# Reviewing a minibinder against a Parcubacteria ribonuclease

The binder covers a largely helical surface of a ribonuclease from the Parcubacteria group, with strand and loop segments completing the site. The surface is rich in arginine and lysine, interspersed with hydrophobic side chains and a few glutamates.

Target sequence: MYQVREALLPVSNGMKYLIGIDEAGRGPLAGPVSVGAVIVERDFDFARVAGIKDSKMLTAAARDEWYERLETLREEGSLRFAVGFSSAKVIDKRGIVPAIFSALKRALVQLKANPGECEVRLDGSLKAPAAFIRQTTIIRGDQTEPIISLAAIAAKVERDRLMMRLARKYPEYGFEQHKGYPTRAHRDAVRLRGVSEIHRVSYCQTLLSGLNTV

The binder is a helical miniprotein of 70 residues.

Starting sequence: MKFTEKQKEKVVDLALMYAARRPVKDITKKVEELLEEYDDEEELAKEVAKYVFGEEDEDFIEEVLDVLSQ

Computed backbone of the complex, before any changes:
Amino acid sequence: MYQVREALLPVSNGMKYLIGIDEAGRGPLAGPVSVGAVIVERDFDFARVAGIKDSKMLTAAARDEWYERLETLREEGSLRFAVGFSSAKVIDKRGIVPAIFSALKRALVQLKANPGECEVRLDGSLKAPAAFIRQTTIIRGDQTEPIISLAAIAAKVERDRLMMRLARKYPEYGFEQHKGYPTRAHRDAVRLRGVSEIHRVSYCQTLLSGLNTV
Amino acid sequence: MKFTEKQKEKVVDLALMYAARRPVKDITKKVEELLEEYDDEEELAKEVAKYVFGEEDEDFIEEVLDVLSQ
């Protein structure tokens, strides 16, 4: 009850929209990082998404169900959402933080979000462009802010689906199972076969330098 | 010829990576149309970026130019 009041505090006066933002795929050895962004009008009824919780605790099936609900709400015109990506090459060239910021900007452009009309709530350490004057970064926001939880679902599901497509192009790494994360199977594949074009070479240095063991 | 088949494939692959929510066939068709329409690498890169991102995304333009230079 008290939790609902905190999660449903109104958007700041003068703002028409609320945006939630979260990323997925910071840790993988391969594939892009994604940023999900969800926008609603200030009077959006979050009871319609009651039960959205810590997305990292959900099964893949539960995440897919929430993604389908997100799509239904979008089709109704109740919200919009977008996912931006930033490639492994950008991550290697500029680092993970600038790469995430690039993906975040891409998501906001796709939403056609007008900074003067939007309050933004972001997970963890994320920041939106300075033009979004009303922005708040919330530690573990994907667990406490429903709008951020929805963004987390979008980012994770769309990244996982992209990795499923990339698995067909690069079948030797097992991307369909680990989504590029550094599982034992993935690390072994990199040691045996080297990196692909979609690997984050900067993340794989120790695996590649293992050839020097005497 | 404007662009080789290898160049065209690489640009399509980049677009597919960034526009994952859109149908693969729609992205492929549009990007291939742009590759046939434009001779200039920079103009092509800008048009593909506008299609994928809704703006001239500088990082993506650089990635396109990199793959075209191969």

All complexes here are modelled, and the binding outcomes are predictions drawn from them, with nothing measured. Each mutant is compared with the parent, the best design up to that point. Edited residues always belong to the binder.

## Glu63 to Leu

Glu63, in helix 4, hydrogen-bonds to target Ser87 and rests against target Val90. With leucine here, the mutant is a much poorer predicted binder. It cannot be placed reliably on the target, but leucine's side chain cannot hydrogen-bond, which may account for the loss.

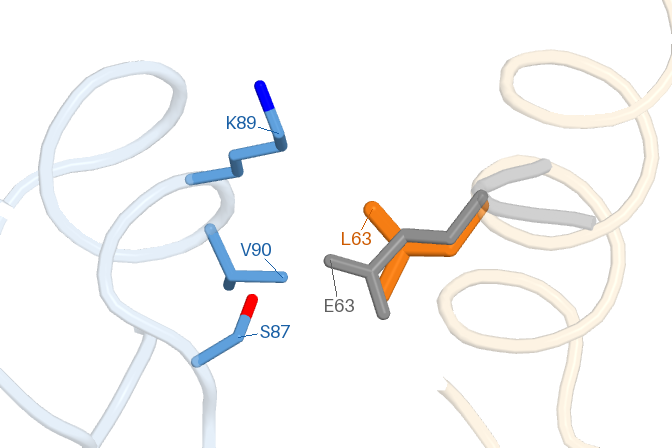
Glu63 to Leu, overlaid on the parent's pose, with the old side chain gray, the new one orange and target Ser87, Lys89 and Val90 blue. Throughout, dashed lines are the polar contacts of just the one model drawn; the text goes by what most predictions agree on, which may be fewer bonds.

## Phe53 to Tyr

Phe53, in helix 3, lies against target Arg106, and tyrosine adds a hydroxyl to its ring. The modelled interaction gets weaker. No dependable pose emerges, so a poor fit for the polar hydroxyl is only a guess.

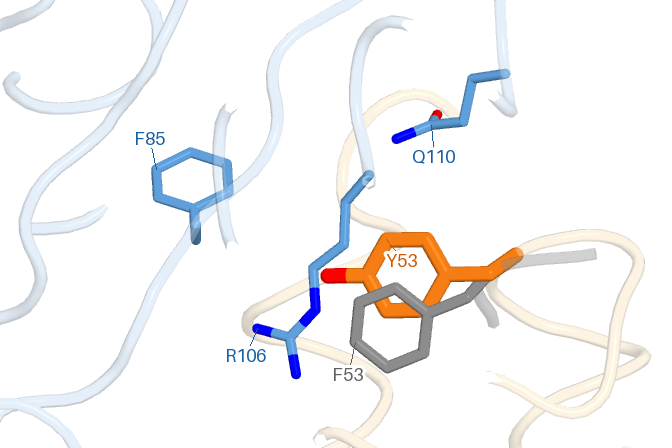
Phe53 to Tyr beside target Phe85, Arg106 and Gln110.

## Met17 to Ile

Met17, in helix 1, contacts target Ser87. Changing it to isoleucine gives a far better predicted binder, which becomes the parent.

Ile17 sits against target Pro32. Elsewhere, binder Asp13 packs against target Lys169, binder Ala20 gains a backbone hydrogen bond to target Arg165, and binder Arg21 pairs with target Glu71. Arg21 gives up its hydrogen bond to the backbone of target Phe81, and binder Glu55 eases away from target Val109. The shorter, branched side chain may let helix 1 and the following loop settle more snugly.

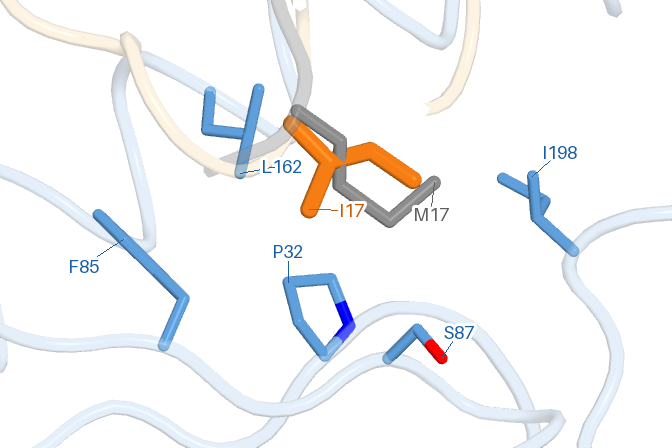
Met17 to Ile among target Pro32, Phe85, Ser87, Leu162 and Ile198.

## Glu9 to Ile

In the parent, Glu9 of helix 1 forms a salt bridge with target Lys169. Isoleucine here is predicted to be harmless, but brings no gain and is not kept. Ile9 makes no lasting target contact. The bridge may be dispensable because binder Asp13 also pairs with that lysine.

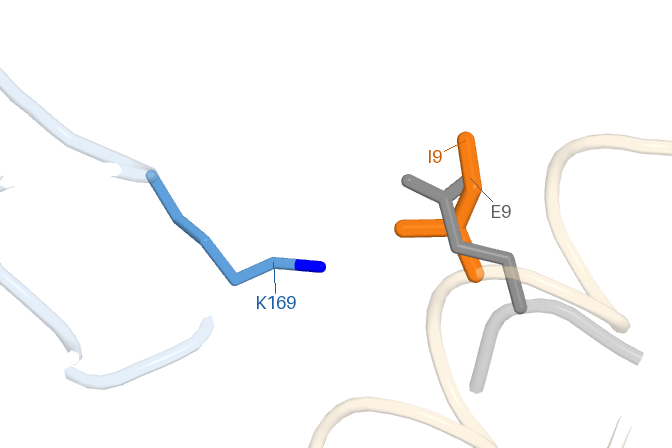
Glu9 to Ile near target Lys169.

## Tyr18 to Asn and Ile27 to Gln

Tyr18, in helix 1, nestles against target Phe85, Ser86, Ser87 and Arg106 and hydrogen-bonds to the Ser87 backbone. Ile27, in helix 2, only grazes target Arg165. With asparagine and glutamine in their places, the modelled interaction gets much weaker.

Asn18 makes just a hydrogen bond to target Arg106, and Gln27 has no stable contact. Losing the ring is the likelier cause, although the edits are not tested separately.

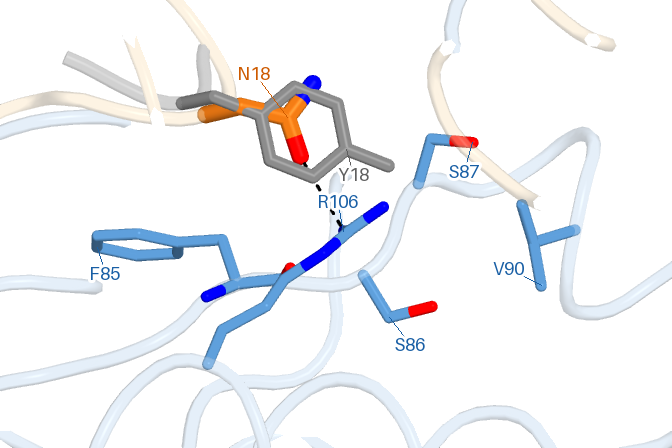
Tyr18 to Asn with target Phe85, Ser86, Ser87 and Arg106.

## Pro23 to Glu

Pro23, in the loop before helix 2, brushes target Arg165. Glutamate here is predicted to be harmful. It finds no steady partner, and binder Ala20 and Arg22 lose their backbone hydrogen bonds to target Arg165. Proline's rigidity probably holds the loop in the shape those bonds require.

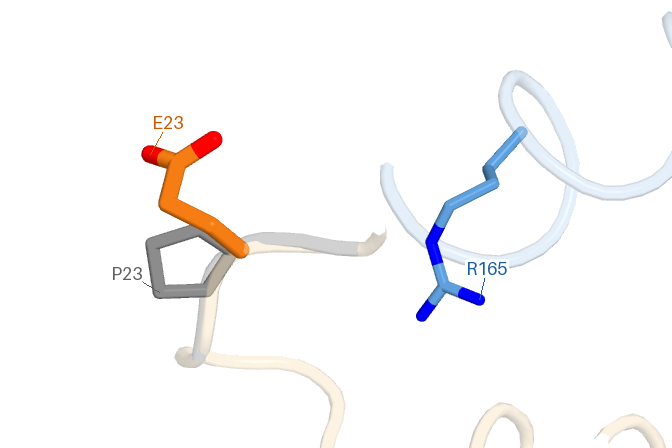
Pro23 to Glu near target Arg165.

## Asp59 to Glu

Asp59, in helix 4, forms a salt bridge with target Arg94 and a hydrogen bond with target Ser102. Lengthening it to glutamate makes the modelled interaction stronger, and this mutant becomes the parent. Glu59 keeps both contacts, adds a salt bridge to target Arg106 and leans on target Val90. The extra methylene seems to improve the acid's reach within this basic patch.

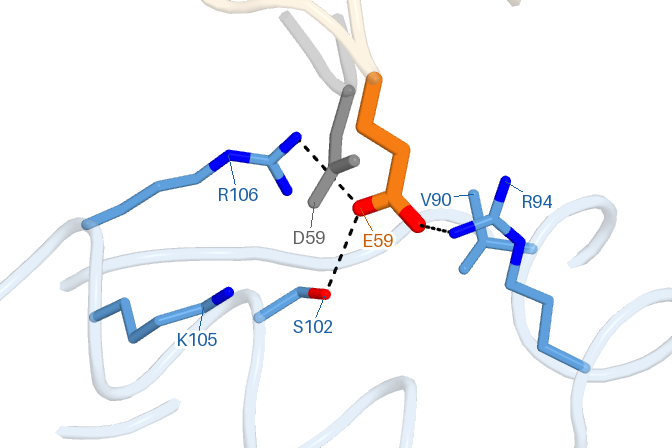
Asp59 to Glu among target Val90, Arg94, Ser102 and Arg106.

## Arg21 to Ala and Glu59 to Asp

Arg21, in the loop after helix 1, hydrogen-bonds to target Tyr67 and pairs with target Glu71 and Glu158, despite the nearby positive charge of target Arg74. It becomes alanine, while Glu59, which touches target Val90, Arg94, Ser102 and Arg106, returns to aspartate. The result is a poorer predicted binder.

Ala21 scarcely reaches target Glu158, and Asp59 keeps only target Arg94 and Ser102. The reversion could explain a decline by itself, so the cost of removing Arg21 is uncertain.

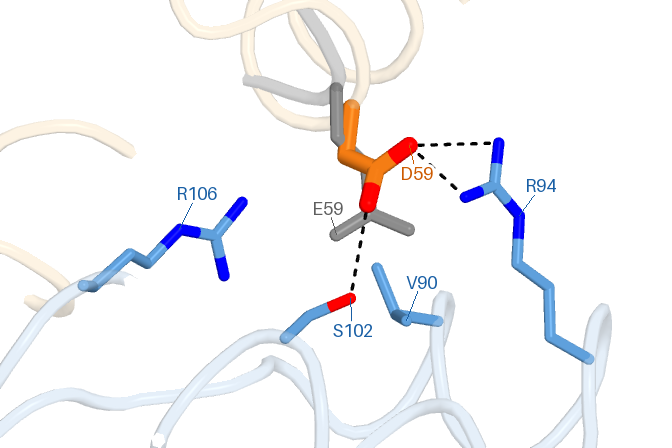
Glu59 to Asp with target Val90, Arg94, Ser102 and Arg106.

## Asp57 to Ala

Asp57, in the loop before helix 4, forms a salt bridge with target Arg106. Trimming it to alanine is predicted to be very harmful. Ala57 has no persistent contact, and binder Leu16 and Arg21 lose polar contacts too. A new bridge from binder Glu59 to target Lys105 does not compensate, suggesting that Asp57 helps position the whole binder.

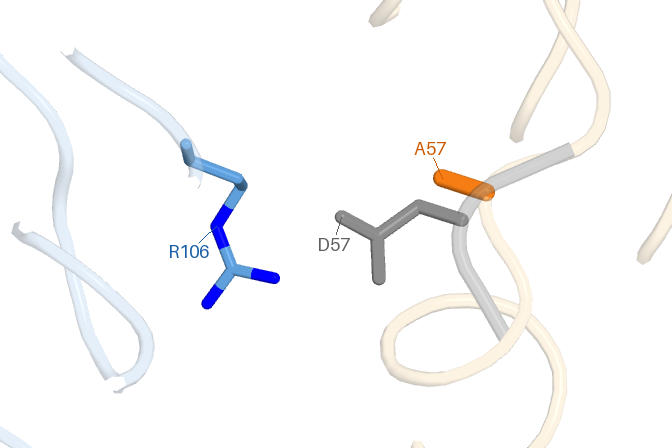
Asp57 to Ala beside target Arg106.

## Tyr18 to Trp and Glu59 to Thr

Tryptophan replaces Tyr18, which fits against target Phe85, Ser86, Ser87 and Arg106, and threonine replaces Glu59, which bridges target Arg94 and Arg106. This mutant is a far poorer predicted binder. Its pose is too uncertain to read contacts from. The larger ring may crowd the site, the missing charge may matter, or both.

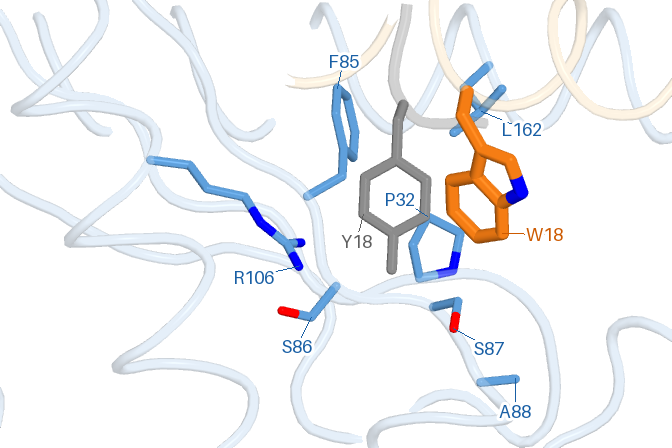
Tyr18 to Trp among target Pro32, Phe85, Ser87 and Arg106.

## Leu16 to Tyr and Ala20 to Trp

Leu16, in helix 1, and Ala20, in the next loop, each make a backbone hydrogen bond to target Arg165, and Ala20 also touches target Phe85 and Leu162. When they become tyrosine and tryptophan, the modelled interaction gets weaker.

Tyr16 trades its hydrogen bond for packing against target Arg165 and Leu166, while Trp20 adds contacts with target Glu158 and Arg161. However, binder Arg21 loses its bridge to target Glu71, and binder Val24 leaves target Arg165. The added bulk may displace neighbours that contribute more than the rings do.

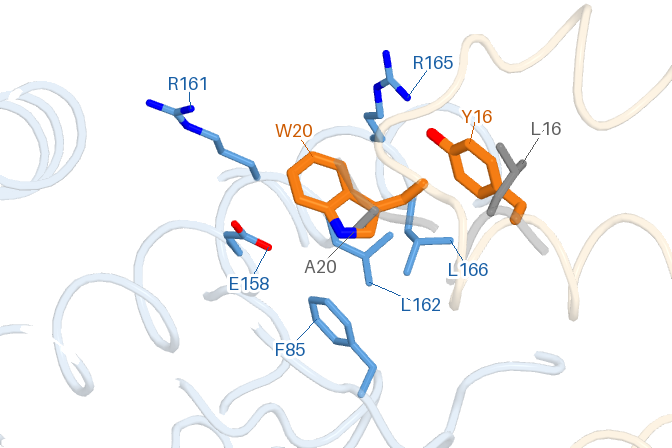
Leu16 to Tyr and Ala20 to Trp with target Phe85, Glu158, Leu162, Arg165 and Leu166.

## Leu16 to Asp and Glu55 to Leu

Leu16, with its backbone bond to target Arg165, becomes aspartate. Glu55, a loop residue in faint contact with target Val109, becomes leucine. Predicted binding is essentially unchanged, and the parent stays.

Asp16 forms a salt bridge with target Arg165, but binder Arg22 and Val24 lose their hold on that arginine, so the effects may cancel. Leu55 still only skims target Val109.

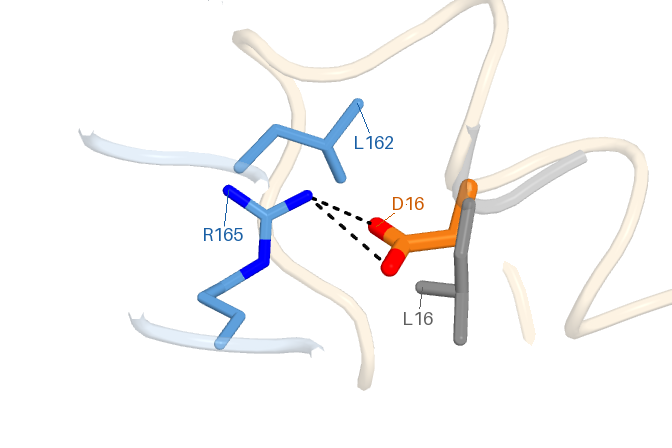
Leu16 to Asp near target Leu162 and Arg165.

## Phe60 to Gln

Phe60, in helix 4, makes only marginal contact with target Arg106. Glutamine here yields a much poorer predicted binder. Gln60 touches the arginine just as lightly, so direct contact does not explain the result. Binder Tyr18, Ala20 and Arg21 all lose contacts, suggesting that the phenylalanine supports the binder's own fold.

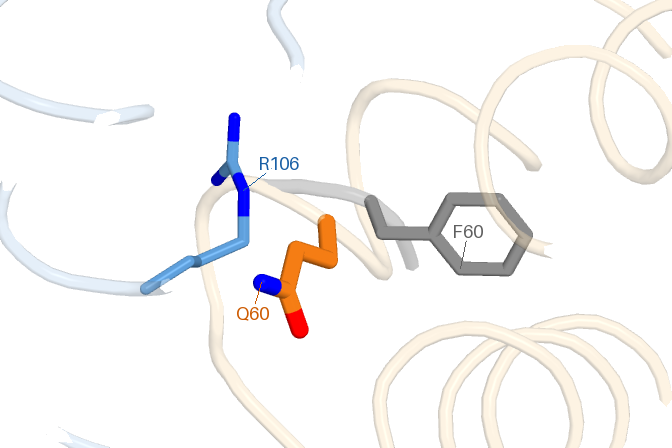
Phe60 to Gln near target Arg106.

## Phe53 to Leu and Asp57 to Ser

Both residues engage target Arg106, Phe53 by packing and Asp57 by charge. Exchanging them for leucine and serine makes the modelled interaction far weaker. Leu53 still lies against the arginine, whereas Ser57 hardly meets it. The missing salt bridge is a plausible cause, consistent with the alanine mutant at 57, though Leu53 may contribute.

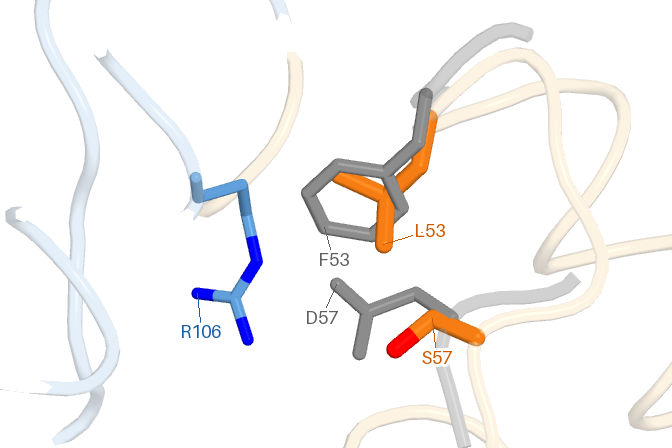
Phe53 to Leu and Asp57 to Ser around target Arg106.

## Leu16 to Gln and Pro23 to Glu

Leu16 bonds to target Arg165 through its backbone, and Pro23 lightly touches the same residue. Glutamine and glutamate in their places are together predicted to be harmful. Gln16 preserves the bond, but Glu23 has no steady contact and binder Arg22 loses its backbone bond to that arginine. This echoes the proline edit alone, which may be explanation enough.

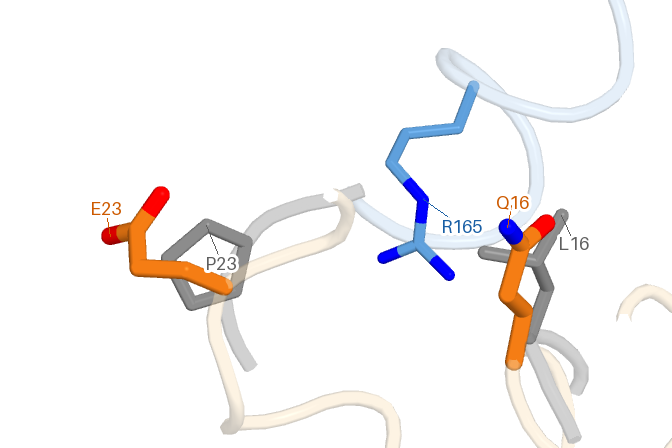
Leu16 to Gln and Pro23 to Glu around target Arg165.

## Tyr18 to Asp

Tyr18, whose ring spans target Phe85, Ser86, Ser87 and Arg106, becomes aspartate. The mutant is a much poorer predicted binder. Asp18 gains a salt bridge with target Arg106, but the packing and the hydrogen bond to the target backbone disappear. As with asparagine, a small polar side chain apparently cannot stand in for the ring.

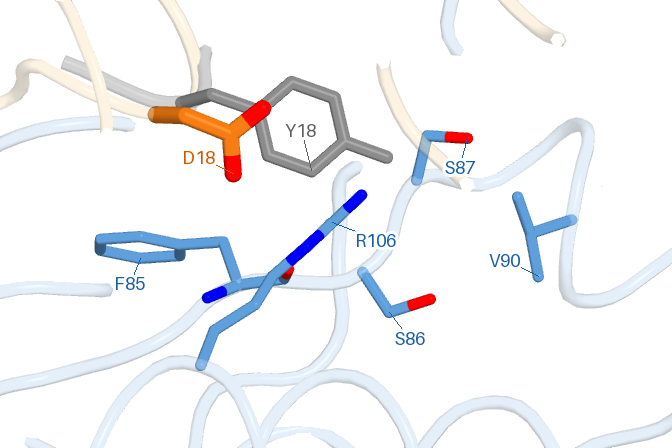
Tyr18 to Asp with target Phe85, Ser86, Ser87 and Arg106.

## Tyr51 to Phe and Glu55 to Tyr

Tyr51, in helix 3, has no consistent target contact, and Glu55 just reaches target Val109. With phenylalanine at 51 and tyrosine at 55, the modelled interaction gets stronger, and both edits are kept.

Tyr55 packs against target Val109, while Phe51 stays out of contact. Binder Glu59 loses its contacts with target Val90 and Arg106. Covering the valine with a ring is a plausible source of the gain, but an effect of Phe51 within the binder cannot be excluded.

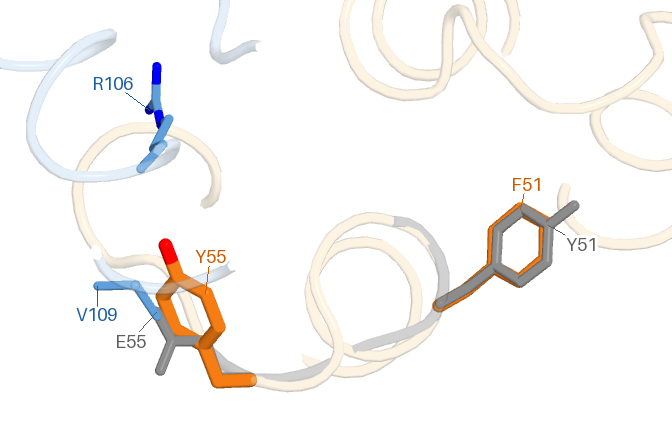
Tyr51 to Phe and Glu55 to Tyr with target Arg106 and Val109.

## The resulting design

The best design carries Met17 to Ile, Tyr51 to Phe, Glu55 to Tyr and Asp59 to Glu. It is a far better predicted binder than the start, and its interface is modelled with confidence.

Final sequence: MKFTEKQKEKVVDLALIYAARRPVKDITKKVEELLEEYDDEEELAKEVAKFVFGYEDEEFIEEVLDVLSQ

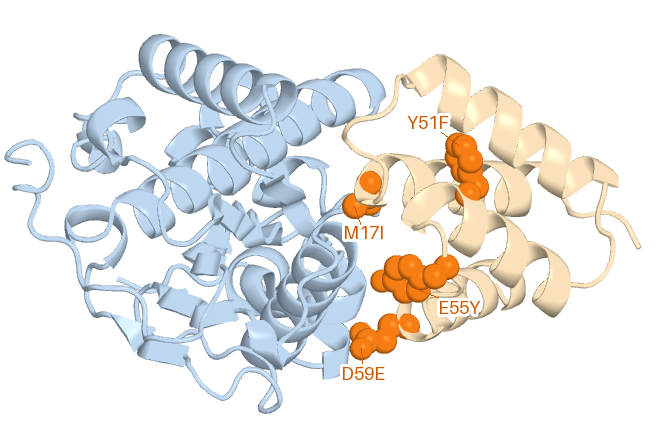
The final complex, with the target pale blue, the binder pale orange and side chains that differ from the start as orange spheres.

## What this target wants from a binder

Around target Arg106, the predictions favor aromatic packing alongside negative charge: tyrosine at binder position 18, phenylalanine at 53 and aspartate at 57, with Phe60 as a likely structural support. In helix 4 they favor glutamate at 59 and 63, hydrogen-bonded to target Ser102 and Ser87 respectively. Isoleucine at 17 suits target Pro32, and tyrosine at 55 appears to suit target Val109, though it is tested only with Phe51.

Target Arg165 is held largely by the binder's backbone at 16, 20 and 22. Here the predictions favor keeping Pro23 and, less certainly, a small residue at 20 and an arginine at 21 facing target Glu71 and Glu158. Binder position 9 appears tolerant.

The predictions argue against small polar residues at 18, removing the acid at 57 or 63, tyrosine at 53, glutamine at 60, and large rings at 16 and 20 together. Even on this basic surface, an added acid is not favored when it costs close packing or backbone hydrogen bonds.